The target is a LON peptidase substrate-binding domain-containing protein from an Acidimicrobiia bacterium.

Target sequence: MEALTPRPIDGTPMFPLGQVLLPSTGMGLHVFEPRFRQLVIDCLASEHDPPELASTLIEHGHEVGGEDERATVGVLAHMQGVEAMPDGRYTFVAIGVRRVRVTEWLDDDPYPRARVESWPDPDADDPTLLGALRTAAQRAEQLRRLIAEAQGGGAVPGELVTDDLPAIGCYQLAAQLPIGPADRHRLLRAPTVRTRFEVLDEVFDDLESMLKFGMT

Starting nanobody (VHH) binder, numbered sequentially along the chain: QVQLQESGGGLVQAGGSLRLSCAASGTGYRILVMGWYRQAPGKEREFVAAINLGLNTRYADSVKGRFTISRDNAKNTVYLQMNSLKPEDTAVYYCAVLAENIVTGPLTLYWGQGTQVTVSS

This is the structural model for those sequences.
Amino acid sequence: MEALTPRPIDGTPMFPLGQVLLPSTGMGLHVFEPRFRQLVIDCLASEHDPPELASTLIEHGHEVGGEDERATVGVLAHMQGVEAMPDGRYTFVAIGVRRVRVTEWLDDDPYPRARVESWPDPDADDPTLLGALRTAAQRAEQLRRLIAEAQGGGAVPGELVTDDLPAIGCYQLAAQLPIGPADRHRLLRAPTVRTRFEVLDEVFDDLESMLKFGMT
Amino acid sequence: QVQLQESGGGLVQAGGSLRLSCAASGTGYRILVMGWYRQAPGKEREFVAAINLGLNTRYADSVKGRFTISRDNAKNTVYLQMNSLKPEDTAVYYCAVLAENIVTGPLTLYWGQGTQVTVSS
């Protein structure tokens, strides 16, 4: 069995996921494939503290929503709580830090690598979005109650908690609802926070409609 | 997690027919609603049709009488029979599935990758 040794990293290690990690949210990951075990080892040995990777949505053989948007958008994440198992597997929590765009995919070695750049929201500090955040939070709470009703009236989890900044709160609301990867990707690639709230409203409309219909 | 496999899209003349299908796979899920949405270039995603576990159906007004949704619960597959197609029906058609994990209980709305339907005049 080959021993894995730390190596210098060229570019940013890219970790394709079946779910979309959103900025300012967390996701537990279980690493078992040999090439991604090498990714973890290289990241732990890197100069970054905490170690870093970028996440992107895994491809299932074709693009969603037109051009190769999945391949151009990702989230830089910090790796926290990395645990090595005796069989060489790893677990950790990926904490989304910021949205990035892929400027160049590099050859795999052995894991995907890319050059990335920060892709901030131009309206991240717009105070006129506070109303949109409050409205979305109220709607999210209503949806959580509807979800509980659809599942037999079990206890509703505790209060929805979000940051007061709309750019952060929007992502955090989405992460606390059962929104699938395609809709999370739509939210992630929205060019502005204002547009992201518009997308969130559409996602909430569709979720609500399907929930109500499922209860009949 | 649930995986969706759509099929049946293509190019068809106005007045023609197509049948879309979407198979939902994954262990440990109970599928509550299956349906279809569509998105034409420059337009918002719009509801087309849905069918629930009790086989109740719902249709958008624009497709009533022309489209028929059906479901095979044993195969977790939804079908959309599209008759009397018009150029206005040209869009990417997305499978939508509301499913819950039987063990953990989270209820999630999943989307397929889409299949192109093009109706030429």

All structures and outcomes here are computed rather than measured, so real binding may differ.

The first candidate carries N52R, in the binder's CDR2. Think of it as a predicted downgrade to binding. Asn52 rests against the target's Phe213 and hydrogen bonds to that residue's backbone and to Thr216. Arginine lies along target residues Phe213, Gly214 and Thr216 and bonds to the Thr216 backbone, while the binder's Tyr37 gains contact with the target's Met210. The broader contact apparently fails to make up for the lost bond to Phe213. The starting design stays.

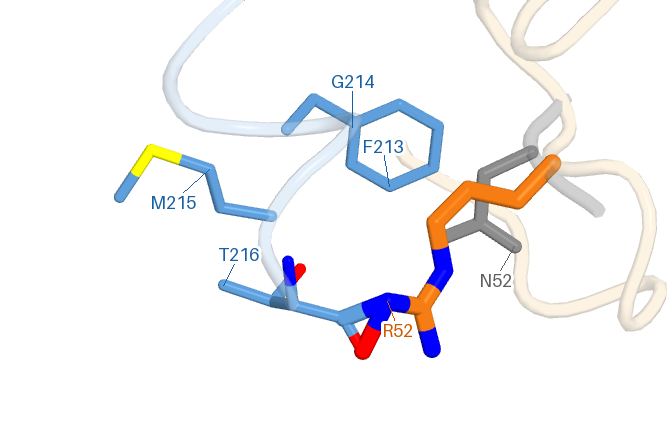
N52R beside target Phe213, Gly214 and Thr216, with the old side chain in gray, the new one in orange and target residues in blue. Dashes in these pictures mark polar contacts in a single prediction; the discussion ignores those that don't recur across predictions.

Next comes T108H, in CDR3. Binding by this variant is predicted to trail far behind that of the best design so far. Thr108 sits against Pro178 in a target loop, whereas the histidine variant cannot be placed reliably on the target. The ring may be too bulky for a spot that suits a small, branched side chain.

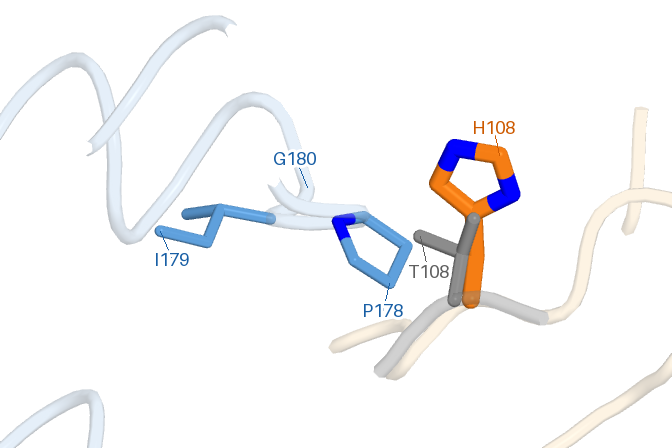
T108H with target Pro178, Ile179 and Gly180.

Introducing T57W in CDR2 is expected to lower binding to the target. The binder's Thr57 only grazes the target's Phe213, and with tryptophan there the arrangement of the complex becomes uncertain. So faint an original contact does little to explain the loss.

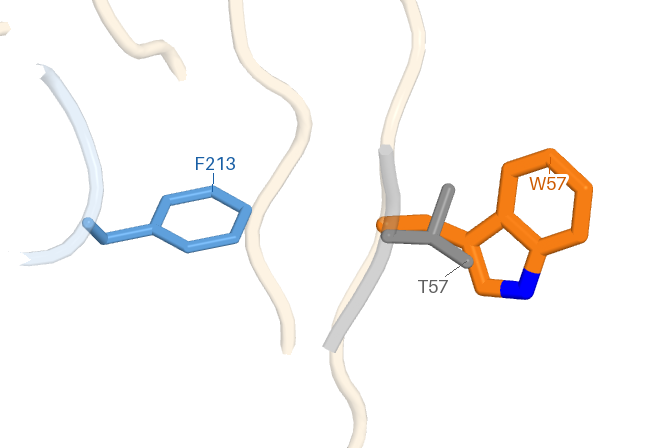
T57W with target Phe213.

In terms of predicted binding, the CDR2 replacement N52M makes the binder far inferior to the best design so far. Methionine lacks the amide with which Asn52 hydrogen bonds to the target's Phe213 backbone and Thr216. No dependable complex emerges, but losing those polar links to the end of the target chain is a plausible cause.

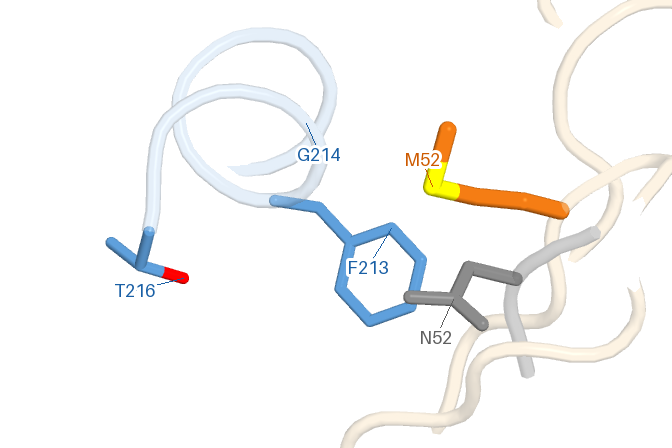
N52M with target Phe213, Gly214 and Thr216.

Think of A50V, also in CDR2, as a step down in modelled binding. Both alanine and valine touch the target's Phe213, but in the variant the binder's Leu107 loses contact with the target's Leu211. The extra methyl groups may nudge the binder off a close fit, a reminder that a replacement can affect contacts in another loop.

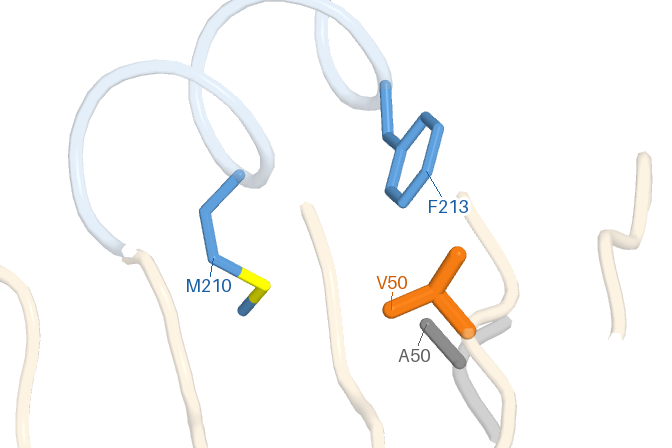
A50V with target Met210 and Phe213.

Binding by the L109E variant, altered in CDR3, is computed to fall far short of that of the best design so far. The backbone of Leu109 hydrogen bonds to the target's backbone at Pro178 and Gly180, and its side chain nestles against Asp206, Leu207 and Met210 on a target helix. The glutamate variant finds no convincing position. It would probably have to bury a negative charge among hydrophobic groups, right beside the negative Asp206.

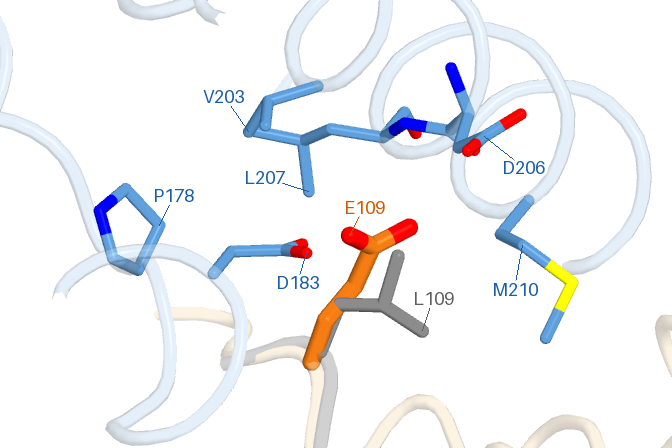
L109E, laid onto the earlier design's pose, with target Pro178, Asp206, Leu207 and Met210.

Introducing V33F in CDR1 is predicted to reduce binding sharply. Val33 fits against the target's Met210 and Phe213, and with phenylalanine the binder's placement is unresolved. An aromatic ring suits such neighbours chemically, so size is the likelier problem.

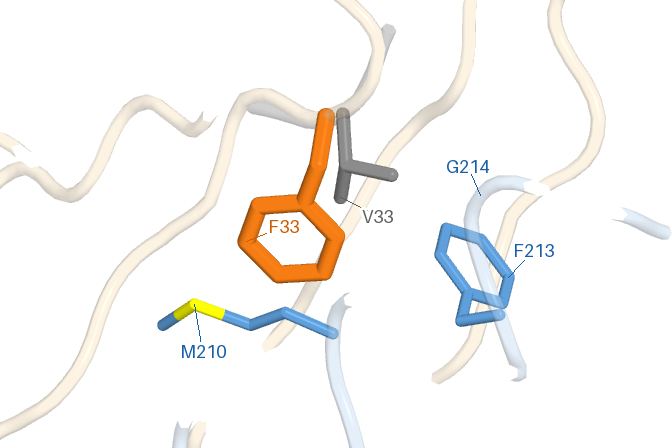
V33F with target Met210, Phe213 and Gly214.

As for expected binding, R58I in CDR2 puts the binder on par with the best design so far. Arginine and isoleucine both lean on the target's Phe213, which suggests that this contact depends more on packing than on positive charge. With no clear gain, the replacement is not kept.

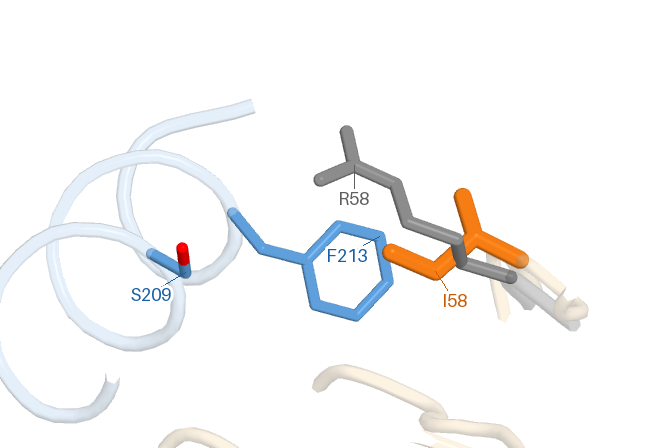
R58I with target Ser209 and Phe213.

Think of the CDR3 replacement L98V as a large predicted downgrade. Leu98 meets Met210 and Leu211 on the target helix, while the valine variant has no well-defined way of docking. Valine is also hydrophobic, but it is shorter and branches nearer the backbone, so it may fail to reach them.

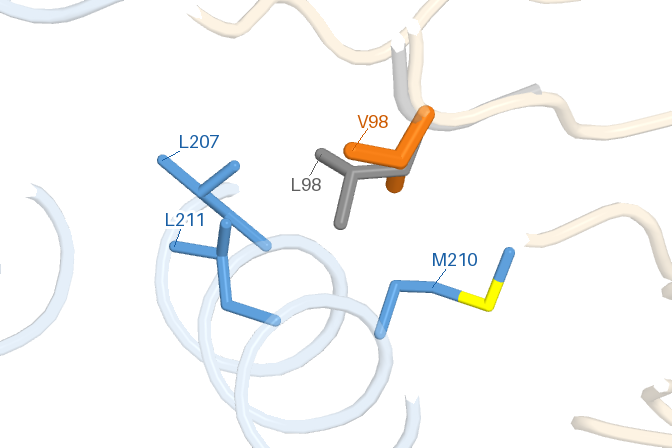
L98V with target Leu207, Met210 and Leu211.

The next candidate has P106K in CDR3. Its binding is predicted to surpass that of the best design so far. Pro106 only brushes the target's Gln151, and lysine makes no lasting contact with the target. The binder even gives up the contacts of its Leu107 and Thr108 with target Leu211 and Pro178, respectively, so the contacts do not explain the gain. Removing proline might relax the loop, or a positive charge might suit a target that is acidic overall. P106K is carried forward.

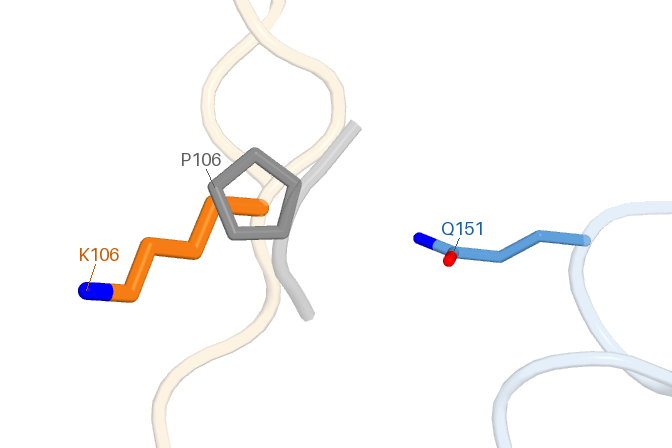
P106K with target Gln151.

Introducing N52R into this Lys106 design is expected to weaken binding greatly. The binder's Asn52 still touches the target's Phe213 and hydrogen bonds to its backbone and to Thr216. This time arginine yields no trustworthy arrangement, consistent with a long, charged side chain being a poor substitute for a compact amide here.

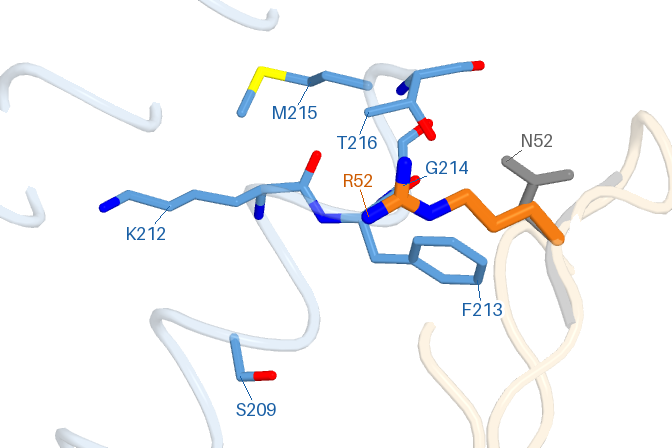
N52R, laid onto the earlier design's pose, with target Lys212, Phe213, Gly214 and Thr216.

In terms of modelled binding, A96Y at the base of CDR3 leaves the binder far below the best design so far. Ala96 makes only glancing contact with the target's Met210, and the tyrosine variant cannot be positioned with any certainty. A light contact need not mean spare room: the ring may crowd the target helix or the binder's own neighbouring residues.

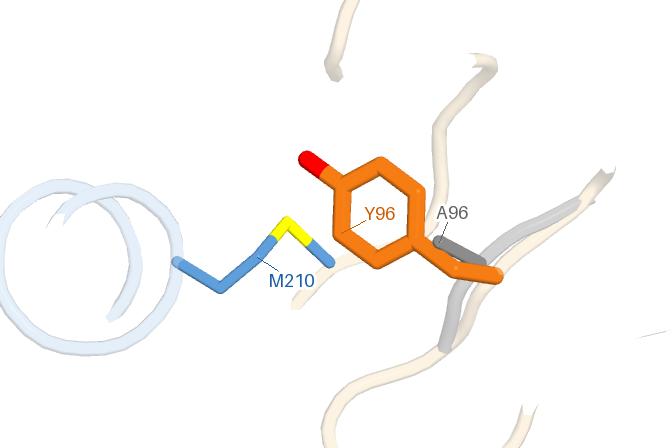
A96Y, laid onto the earlier design's pose, with target Met210.

Think of N52V, back in CDR2, as a severe setback for predicted binding. The contacts of Asn52 with the target's Phe213 and Thr216 disappear, and the binder docks differently, with Val52 against the target's Gln80 and Gly81. Valine is near asparagine in size but branched and nonpolar. The move more likely reflects a weakened original fit than a useful second site.

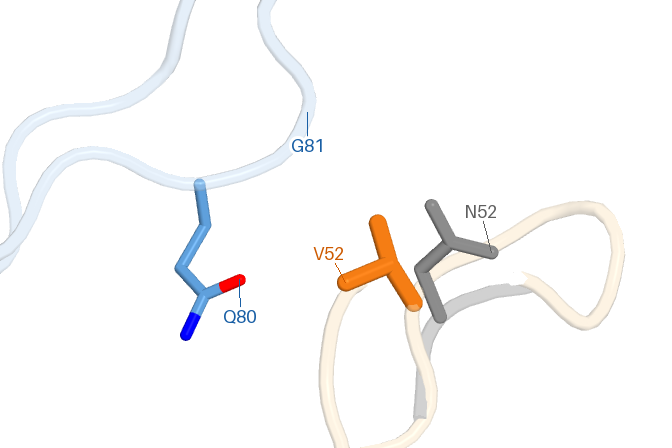
N52V, with the old binder laid onto the new pose, beside target Gln80 and Gly81.

Binding by the L98F variant is expected to trail that of the best design so far. Phenylalanine at this CDR3 position keeps leucine's contacts with the target's Met210 and Leu211. In the binder's framework, however, Arg45 loses a salt bridge to the target's Glu202, and Glu44 comes close to that same negative residue. The larger ring may shift the binder enough to worsen the charge pairing. Taken with the valine result, this suggests that leucine's size and shape matter.

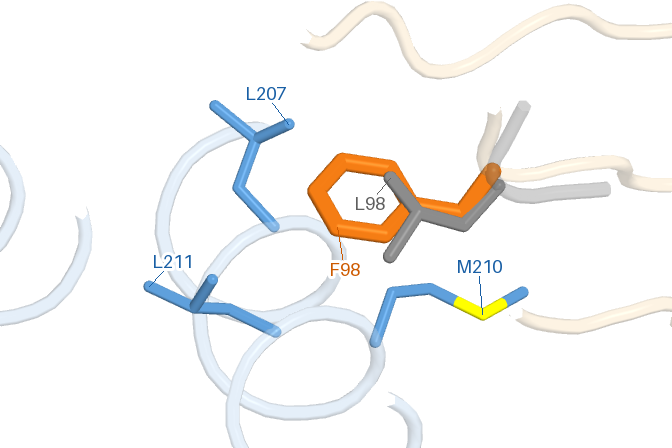
L98F with target Leu207, Met210 and Leu211.

Introducing I102R in CDR3 is predicted to raise binding to the target. Neither isoleucine nor arginine touches the target consistently, so no direct contact accounts for the improvement. Arginine may be more comfortable facing solvent, or may add long-range attraction to the acidic target. I102R joins P106K in the best design so far.

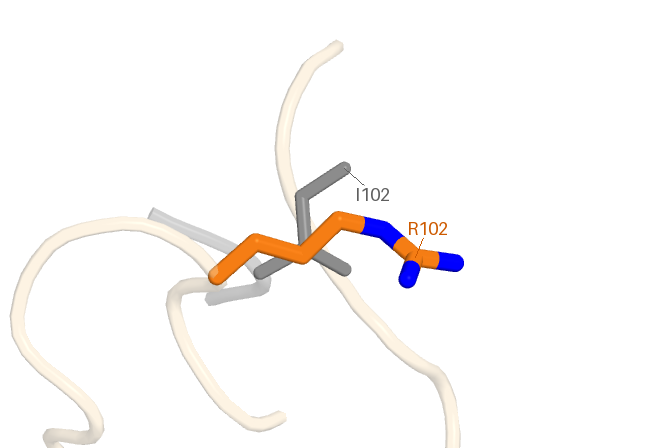
I102R, with no target residue near enough to be drawn.

In terms of computed binding, adding N52R on top of Arg102 and Lys106 makes the binder much worse than the best design so far. In this background Asn52 rests on the target's Phe213 without its earlier hydrogen bonds, yet arginine still leaves the complex poorly defined. Those bonds are therefore probably only part of the story, and asparagine's compact shape may count as well.

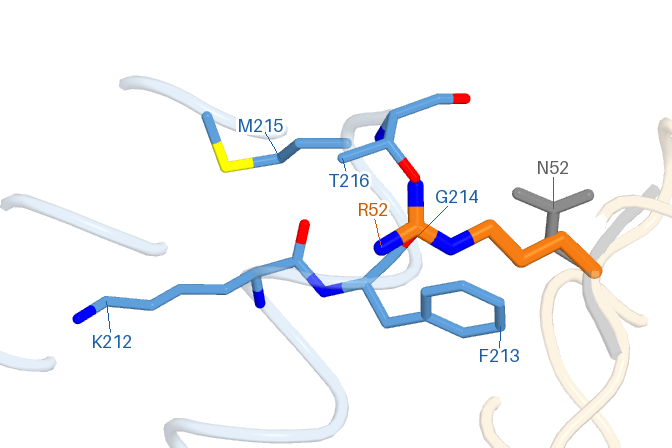
N52R, laid onto the earlier design's pose, with target residues Lys212 through Thr216.

Think of R58K in CDR2 as a neutral replacement for predicted binding. Lysine preserves both arginine's charge and its contact with the target's Phe213. Since isoleucine also performs comparably, the position seems to accept various side chains that can lay some hydrocarbon against the ring. Arg58 stays.

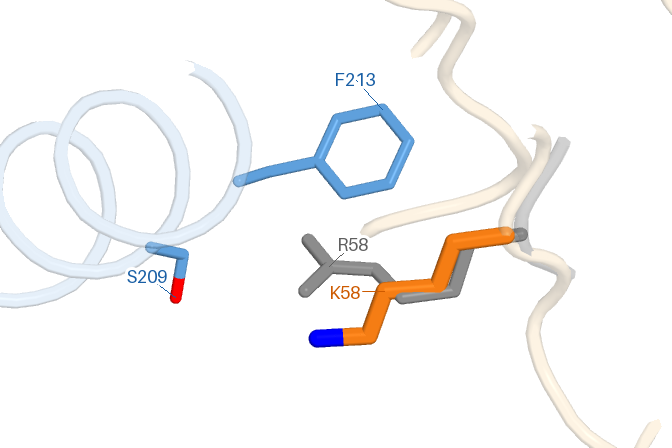
R58K with target Ser209 and Phe213.

Binding by the E100Q variant, changed in CDR3, is predicted to resemble that of the best design so far. The binder's Glu100 has no persistent target contact at this stage, and glutamine just skims the target's Ala150 and Gln151. The binder's Leu107 gains contact with Ala150 and a backbone hydrogen bond to Gln151, while its Gly105 loses a backbone bond to Gln151. The exchange appears to cancel out, and the replacement is not kept.

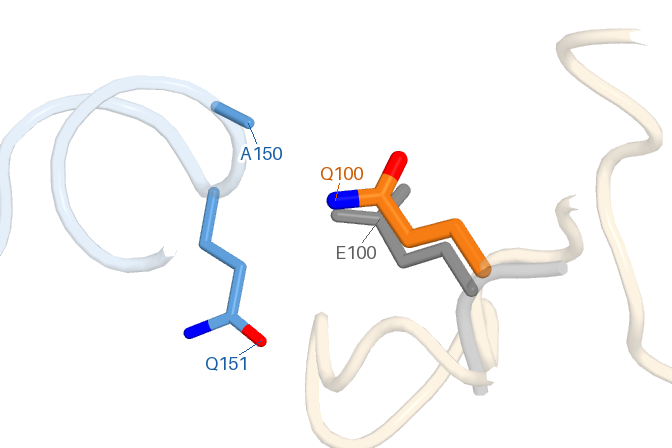
E100Q with target Ala150 and Gln151.

The best design overall carries I102R and P106K. It is predicted to bind far better than the starting design, and its interface is modelled with confidence.

Final sequence: QVQLQESGGGLVQAGGSLRLSCAASGTGYRILVMGWYRQAPGKEREFVAAINLGLNTRYADSVKGRFTISRDNAKNTVYLQMNSLKPEDTAVYYCAVLAENRVTGKLTLYWGQGTQVTVSS

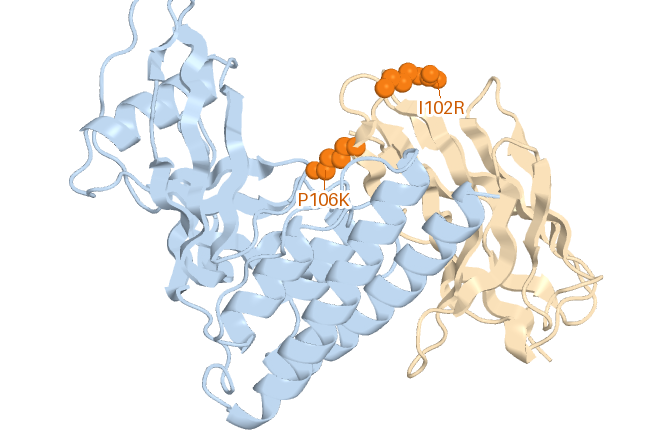
The whole final complex, with the target in pale blue, the binder in pale orange and the I102R and P106K side chains as orange spheres.

The predictions favor a binder that covers the hydrophobic face of the target's last helix with closely fitting side chains. On the binder, Leu109 meets target Leu207 and Met210, Leu98 meets Met210 and Leu211, and Val33 meets Met210 and Phe213. Around the target's Phe213, the binder does best with a small Ala50 and a compact, polar Asn52, while its position 58 accepts arginine, lysine or isoleucine.

Polar contacts surround this core. The binder's Leu109 backbone pairs with target Pro178 and Gly180, and its Gly105 backbone bonds to target Gln151. From the binder's framework, Arg45 forms salt bridges with target Asp183, Glu202 and Asp206, and Trp111 both touches and hydrogen bonds to Asp183, although no candidate tests those framework positions.

The predictions argue against extra bulk at binder positions 33, 50, 57, 96 and 108, a smaller or larger residue at 98, a negative charge at 109, and arginine, methionine or valine at 52. They favor leaving the fitted core intact and placing positively charged side chains at CDR3 positions 102 and 106, where the benefit comes without steady contact with the target.